Q: What surface does this 65-residue minibinder cover on its target, a nucleotidyltransferase domain-containing protein from Methanomicrobiales?

The target is: MKEPDSLKSISVLTPSVLQVIIRRIVAATNPDKIILFGSYATGKPDKDSDLDLLVIMHSSEPRHRRAPIINRALAGLLIPKDILVYTPEEIEEWKDVPLAFITQVMKTGVVVYDKKQKVSEPGPV

The starting binder is: PLSVREQLEKILGALPPEARRLGERWYESGDDEAARREFTEVLRRLFGRAIRKEIMRDMRRVLEQ

Modelled complex:
């Protein structure tokens, strides 16, 4: 068995579960990046740790309205999760605040998906 | 780099007026516990946990500067 095709009833984070999560978010939102942060990113989660993800994508919605599409894409996941959604423009706006939470996540988080690193353009090599 | 005041304005400027006012009160009070609790409570009404944790971390950082 490879990756699970469904997140239903899953309460433990494994590498294969994380890949399903990433693929679902990508399918739903076509983001520029997904960044893992918090205790799972530092390798020290405990039983009460949340899966902390930053999704960088374009959106015309205010911040508090961006997560529902992602939560729907992850329906059935029992792992507690915290999802932050920023636009690329907002990331740029915070670059001048080195100690801001979002700027620190951009510096120290683990990039688990990057649209630009998956070059899908056909062409001569 | 932004001054502490400019950083505070970036944190609070995107919040609804009541939350912005309570955040300003907390900052001006020099980290009074009652002011912090009022701010935290209004955030609970407005935002999910991830956004609240972010805002609180940034406010504490600014208060420590």
């Amino acid at each position: 068995m490879k990756e699970p095709d469904s997140l239903k009833s899953i309460s433990v984070l494994t590498p294969s579960v994380l890949q399903v999560i990433i693929r679902r978010i990508v399918a739903a939102t076509n983001p520029d990046k997904i960044i893992l942060f918090g205790s799972y990113a530092t390798g020290k989660p405990d039983k009460d740790s949340d899966l902390d993800l930053l999704v960088i994508m374009h959106s015309s919605e205010p911040r508090h309205r961006r997560a529902p599409i992602i939560n729907r894409a992850l329906a059935g996941l029992l792992i507690p999760k915290d999802i932050l959604v920023y636009t690329p423009e907002e990331i740029e706006e915070w670059k001048d605040v080195p100690l801001a939470f979002i700027t620190q996540v951009m510096k120290t988080g683990v990039v688990v998906y990057d649209k630009k690193q998956k070059v899908s353009e056909p062409g001569p090599v | 780099p932004l001054s502490v005041r400019e950083q505070l304005e970036k944190i609070l400027g995107a919040l609804p007026p009541e939350a912005r006012r309570l955040g300003e009160r907390w900052y001006e009070s020099g980290d009074d516990e009652a002011a912090r609790r009022e701010f935290t409570e209004v955030l609970r009404r407005l935002f999910g946990r991830a956004i609240r944790k972010e805002i609180m971390r940034d406010m504490r950082r600014v208060l420590e500067q």

A: It covers an acidic patch at Asp50 and Asp82, the neighboring Arg63 and His64, and a largely hydrophobic stretch including Leu84, Tyr86, Trp94, Val97, Leu99 and Phe101. The binder meets these mainly with helices 1 and 4. All structures and binding effects here come from computation, not measurement. Each design is compared with the baseline, the best binder so far.

Q: Would a design with Glu54→Phe and Asp58→Tyr be preferred over the starting binder?

A: No, it is predicted to bind far worse. In helix 4, Glu54 forms a salt bridge with the target's Arg63 and a hydrogen bond with Tyr86, while the binder's Asp58 hydrogen-bonds to the backbone of target Phe101. With both replaced by aromatics, no reliable binding arrangement emerges. Lost charge or added bulk could be responsible.

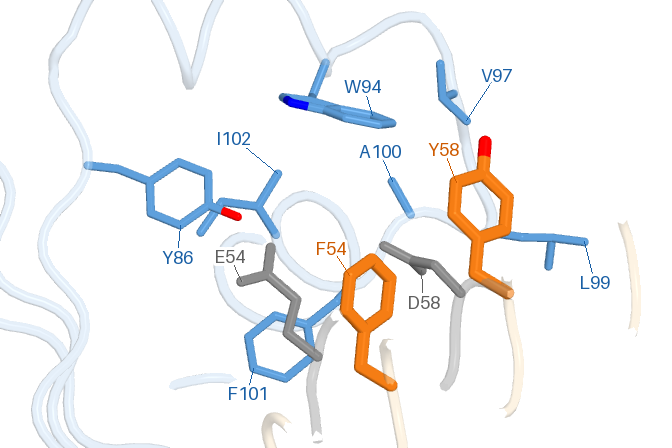
Glu54→Phe and Asp58→Tyr near target Tyr86 and Phe101, with old side chains gray, new ones orange and target residues blue. In every panel, a dashed line is a polar contact in that particular model; a bond that most other predictions lack is treated as absent in the text.

Q: Does a design with Phe47→Tyr and Arg49→Met bind more tightly than the baseline?

A: No, predicted binding is weaker. Arg49 in helix 4 pairs with the target's Asp50 and Asp82, which neutral methionine only grazes. In the preceding loop, tyrosine keeps little of phenylalanine's contact with target His64. The missing salt bridges are a plausible cause.

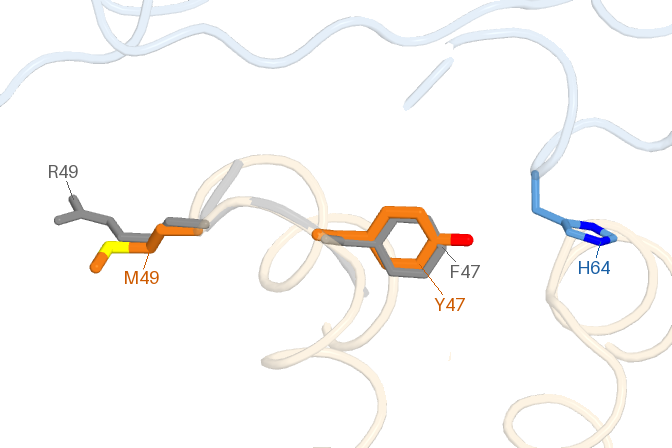
Arg49→Met and Phe47→Tyr with target His64, the old binder overlaid on the new pose.

Q: Is Phe47→Tyr with Arg49→Gln predicted to make a better binder?

A: No, a worse one. Tyr47 now rests against the target's His64, and Gln49 makes a backbone hydrogen bond to target Asp82, but the salt bridges are again absent. This suggests that the acidic patch favors a positive charge, although neither design separates the two positions.

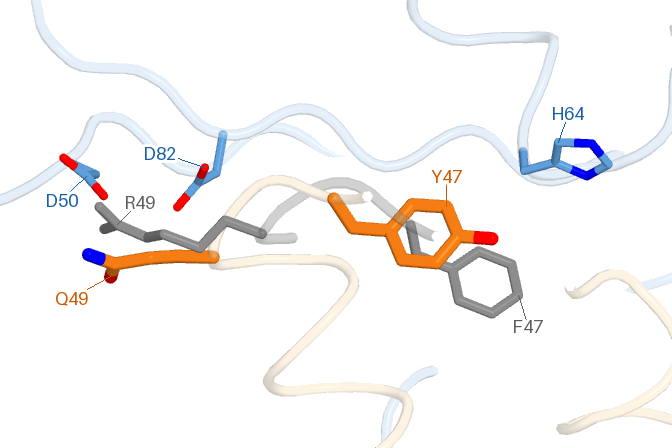
Arg49→Gln and Phe47→Tyr beside target Asp50, His64 and Asp82.

Q: Do Gln7→Leu and Glu54→Ile together tend to improve or spoil binding?

A: They are predicted to spoil it badly. Gln7 in helix 1 lies against the target's Val97, while Glu54 bonds to target Arg63 and Tyr86. The variant cannot be placed with confidence, so its contacts are unknown, but isoleucine's side chain can form neither of those bonds.

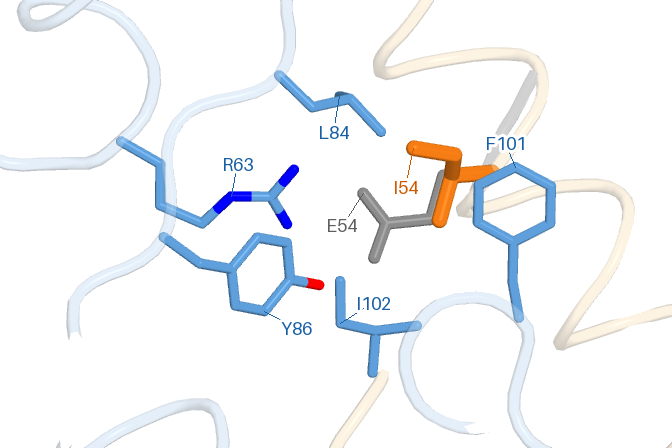
Glu54→Ile overlaid on the earlier pose, near target Arg63, Tyr86 and Phe101.

Q: Would Glu54→Asp with Asp58→Glu be preferred over the baseline?

A: No, the baseline is expected to bind far better, and the variant finds no convincing fit. Both charges survive, but position 54 shortens and position 58 lengthens. Their bonds to the target's Arg63, Tyr86 and Phe101 may therefore depend on reach as well as chemistry.

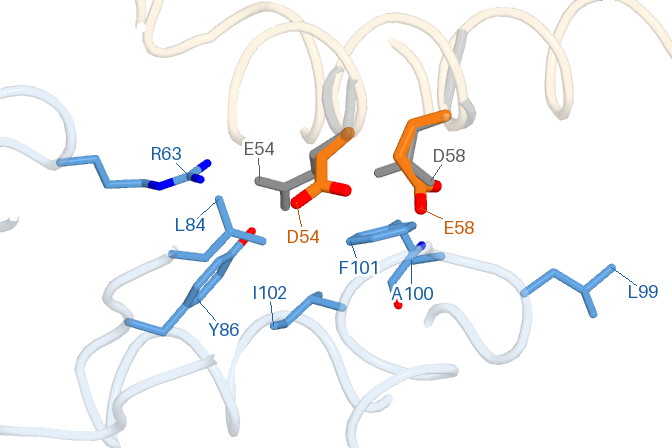
Glu54→Asp and Asp58→Glu overlaid on the earlier pose, near target Arg63, Tyr86 and Phe101.

Q: Does the binder hold more tightly with Leu46→Asn and Ile51→Glu?

A: Yes, modelled binding is tighter, and this becomes the baseline. Position 51 in helix 4 shifts its packing from the target's Arg63 to Leu84, and binder Pro16 gains contact with target His64. Position 46 in helix 3 only brushes that histidine, before and after. These modest changes don't reveal which substitution helps.

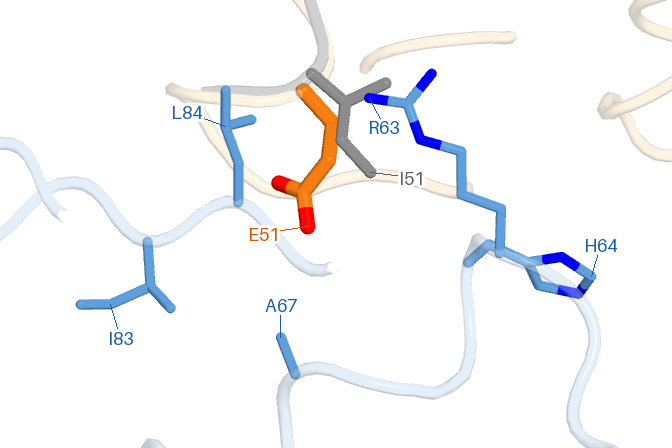
Ile51→Glu among target Arg63, His64 and Leu84.

Q: Is the Lys10→Glu design predicted to be the better binder?

A: No, it is predicted to be worse. Lys10 in helix 1 lies against the target's Glu93 and Trp94. With glutamate there, the binder sits differently, and position 10 just skims target His64. Repulsion from Glu93 may disfavor the original placement.

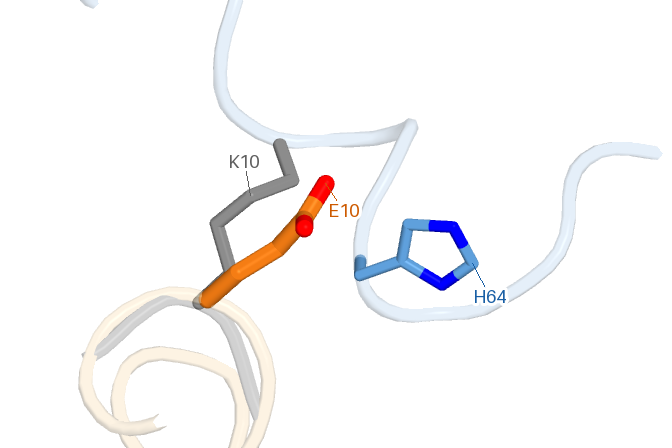
Lys10→Glu with target His64, the old binder overlaid on the new pose.

Q: Do Leu2→Val and Glu54→Ile help or harm binding?

A: They harm it in the predictions. Ile54 packs against the target's Leu84 and Phe101 but gives up the bonds to Arg63 and Tyr86. In the binder's opening loop, Val2 loses leucine's contact with target Val97. Binder Glu51 takes over a salt bridge to Arg63 and Gln7 reaches target Leu99, apparently without making up the loss.

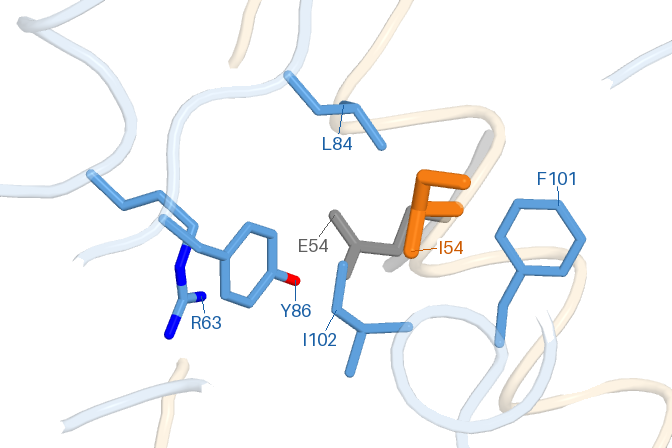
Glu54→Ile beside target Arg63, Leu84, Tyr86 and Phe101.

Q: Would Ala14→Glu with Glu51→Ile be favored for engaging the target?

A: No, the baseline has better computed binding. Ile51 contacts the target's Arg63 and His64. Glu14 in helix 1, where alanine made little contact, adds packing with target Pro62 and hydrogen bonds to Arg63 and His64. However, it also approaches target Glu90, and that repulsion may outweigh the gains.

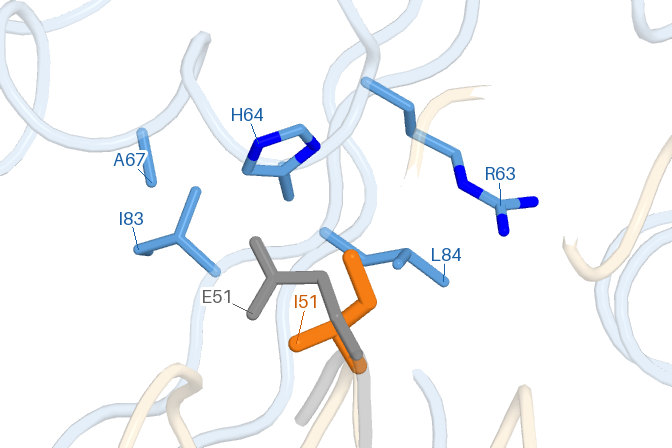
Glu51→Ile near target Arg63, His64 and Leu84.

Q: Is binding tighter with Lys53→Ile and Glu54→Ile?

A: No, it is predicted to be far weaker, with no dependable placement. These helix 4 neighbors normally form salt bridges, Lys53 with target Asp82 and Glu54 with target Arg63. Isoleucines erase that matching of opposite charges, which probably helps orient the helix.

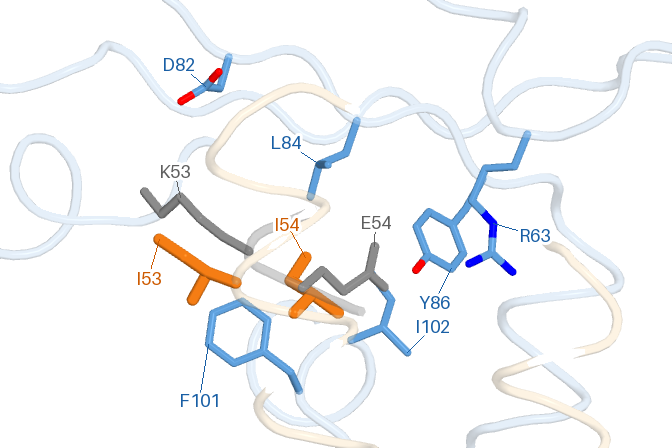
Lys53→Ile and Glu54→Ile near target Arg63, Asp82 and Tyr86.

Q: Is Asp58→Ser predicted to give a better binder?

A: Yes, far better, and it joins the baseline. Serine keeps the hydrogen bond to the target's Phe101 backbone. Binder Val4 now meets target Leu99, and Gln7 contacts target Pro98 and bonds to the Leu99 backbone, while binder Leu2 and Pro16 lose contacts. A small, neutral side chain may let the binder settle more comfortably against this hydrophobic loop.

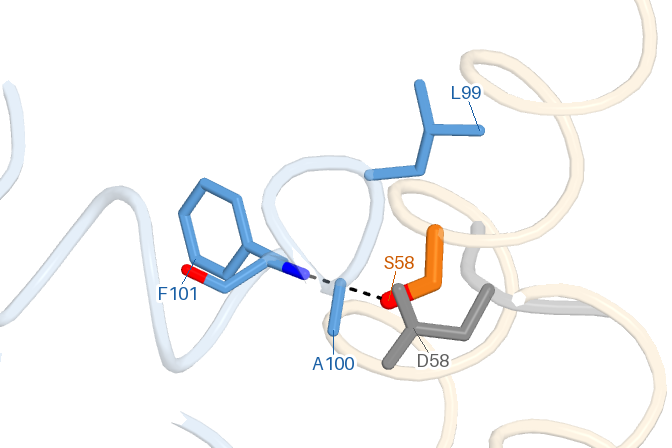
Asp58→Ser beside target Leu99, Ala100 and Phe101.

Q: Do Phe47→Met and Lys53→Val tend to improve or spoil binding?

A: They are expected to spoil it severely. In this baseline, Lys53 bridges to the target's Asp50 and Asp82, whereas Phe47 hardly reaches target His64. Neither replacement keeps a consistent contact, and binder Ala50 loses target Leu84. Removing the positive charge seems the likelier cause.

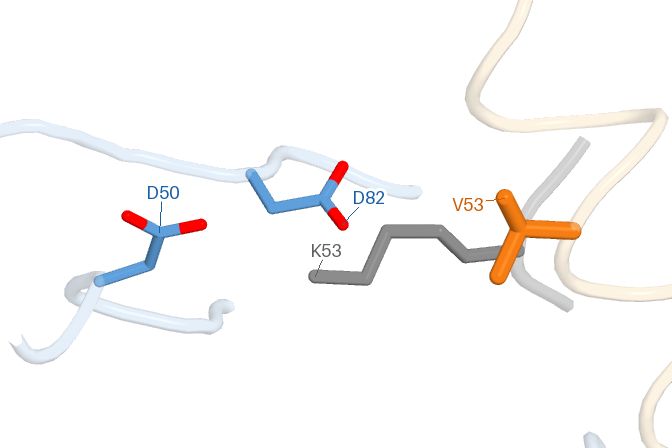
Lys53→Val opposite target Asp50 and Asp82.

Q: Would Val62→Thr be preferred over the baseline?

A: No, neither is predicted to bind better, so valine stays. Both side chains rest against the target's Leu99 from helix 4, and binder Ile11 also meets that leucine in the variant. Threonine's similar branched shape probably explains the tolerance.

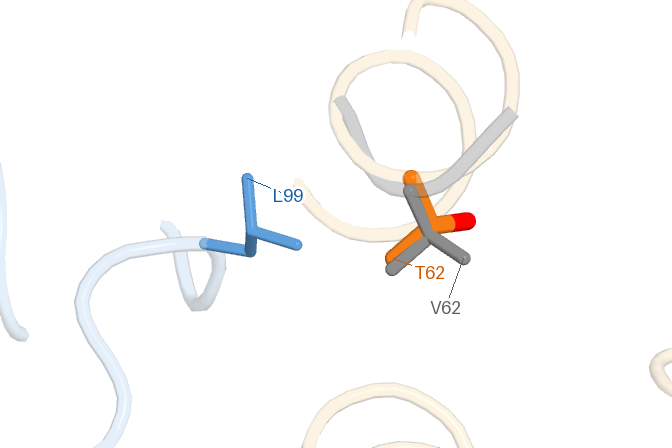
Val62→Thr beside target Leu99.

Q: Does the Lys53→Phe design bind more tightly?

A: No, computed binding is far weaker, and the binder's position becomes uncertain. An aromatic ring cannot replace the salt bridges to the target's Asp50 and Asp82. Made alone, this substitution strengthens the case that position 53 needs its charge, though bulk may contribute.

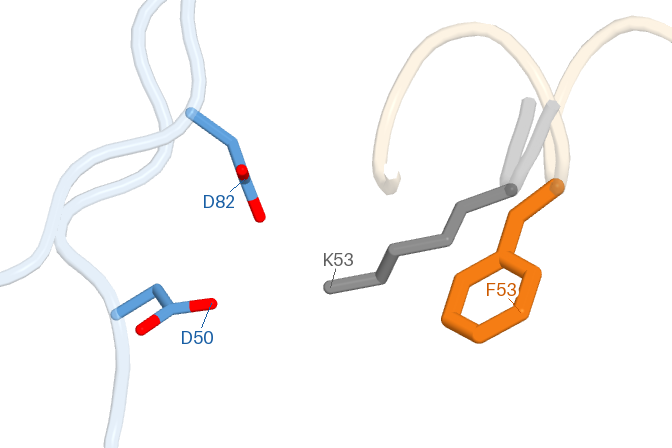
Lys53→Phe with target Asp50 and Asp82.

Q: Is Ala50→Gln predicted to make the binder better?

A: No, worse. Ala50 in helix 4 nestles against the target's Asp82 and Leu84, both in a strand. Glutamine keeps only the Asp82 contact, and binder Glu54 also loses touch with Leu84. The longer side chain may hinder a close approach.

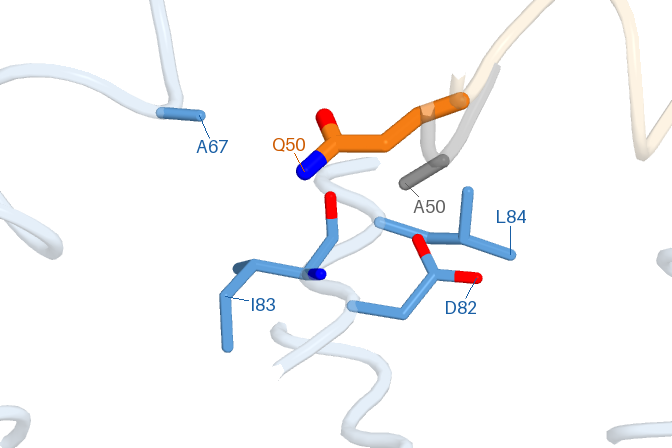
Ala50→Gln near target Asp82, Ile83 and Leu84.

Q: Does Met59→Ala tend to strengthen or weaken binding?

A: It weakens predicted binding. Neither side chain at this helix 4 position makes a lasting contact with the target, so the contacts don't explain it. Methionine might support the binder's own fold.

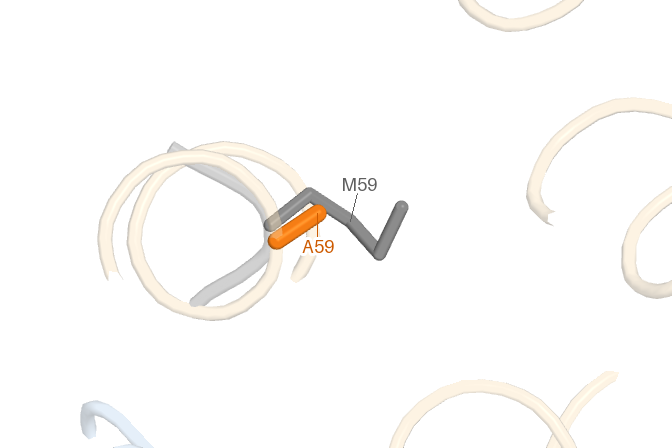
Met59→Ala, with no target residue close enough to show.

Q: Would Asn46→Ser with Glu51→Ile be preferred for engaging the target?

A: Yes, it is predicted to bind better, and both substitutions enter the baseline. Glu51 has only glancing contacts here, while isoleucine packs against the target's Arg63 and His64, presumably their nonpolar parts. Position 46 stays marginal to His64, and binder Ala50 loses target Leu84. Ile51 also appears on the losing side of earlier comparisons, so its value may depend on the accompanying residues.

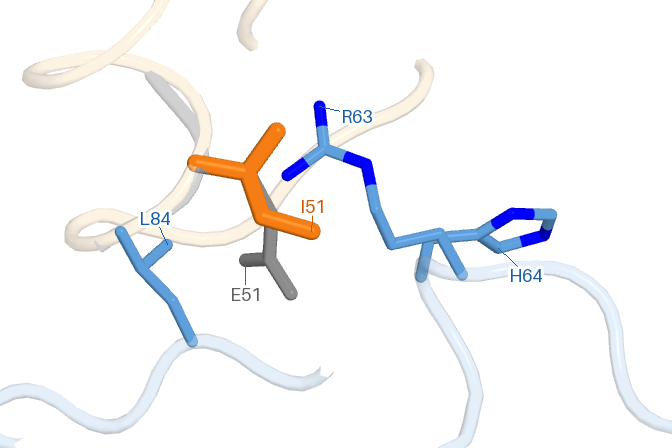
Glu51→Ile alongside target Arg63, His64 and Leu84.

Q: Do Lys10→Pro and Lys53→Phe give tighter binding?

A: No, modelled binding is far weaker, with no trustworthy arrangement. Lys10 normally bonds to the target's Glu93 backbone and lies along Trp94 and Val97. Proline cannot make that bond and may distort helix 1. Phe53 again removes the charge facing the acidic patch and is very damaging alone, so proline's share is unclear.

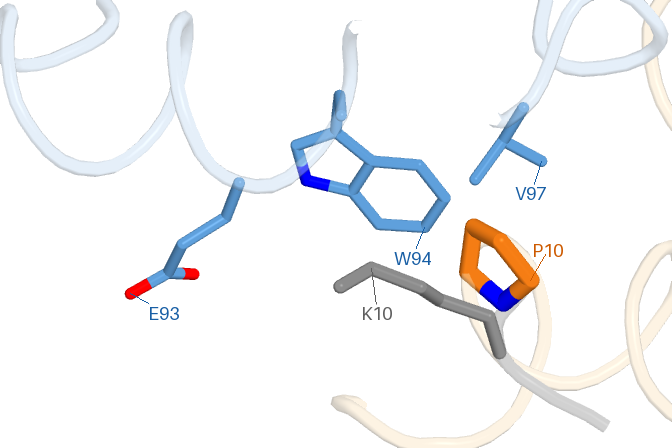
Lys10→Pro overlaid on the earlier pose, near target Glu93, Trp94 and Val97.

Q: Is the Arg57→His design predicted to be the better binder?

A: No, it is predicted to be comparable, so arginine stays. Either residue lies against the target's Phe101 from helix 4, suggesting that packing matters more than charge here. Binder Lys53 gains a salt bridge to target Asp52 without evident benefit.

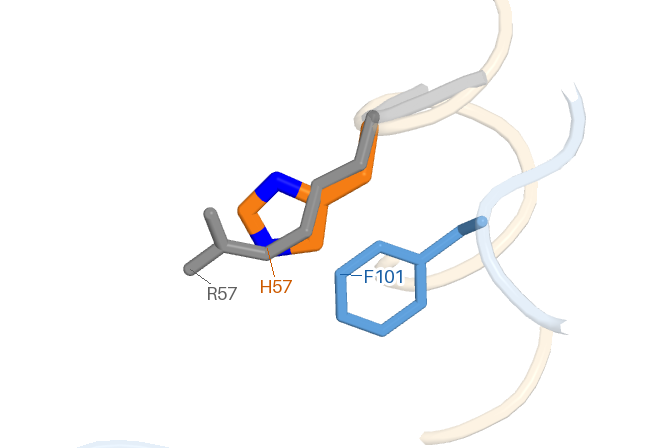
Arg57→His against target Phe101.

Q: Which design comes out best overall?

A: The one carrying Leu46→Ser and Asp58→Ser, with position 51 back at its original isoleucine. It is predicted to bind far better than the starting binder, with a confidently modelled interface.

Its sequence is: PLSVREQLEKILGALPPEARRLGERWYESGDDEAARREFTEVLRRSFGRAIRKEIMRSMRRVLEQ

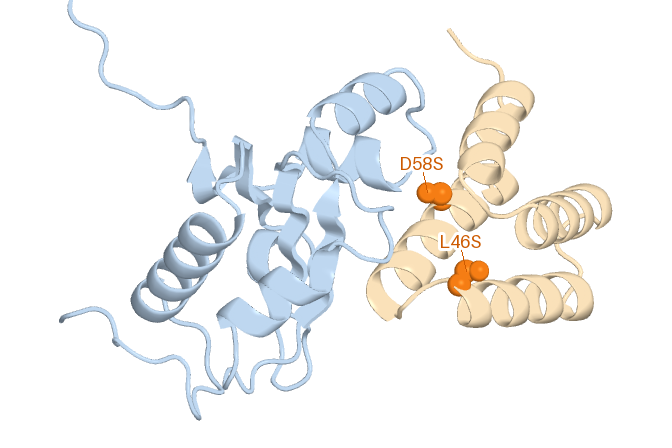
The final complex, with the target pale blue, the binder pale orange, and the changed side chains, Ser46 and Ser58, as orange spheres.

Q: What does this target want from a binder?

A: The predictions favor matched charges along helix 4: Arg49 and Lys53 facing the target's Asp50 and Asp82, and Glu54 reaching target Arg63 and Tyr86. They also favor small residues at close approaches, namely Ala50 by the target's strand and especially Ser58, a neutral hydrogen-bond partner for the Phe101 backbone.

Around these, binder Val4, Gln7, Lys10, Ile11, Arg61 and Val62 cover the target's stretch from Trp94 to Ala100, while binder Phe47 and Ile51 meet target His64. Position 57 tolerates histidine and position 62 threonine, each preserving its packing.

The predictions argue against trading the salt bridges for hydrophobic side chains, placing acids near the target's Glu93 or possibly Glu90, lengthening position 50, and trimming Met59 just because it has no steady contact with the target.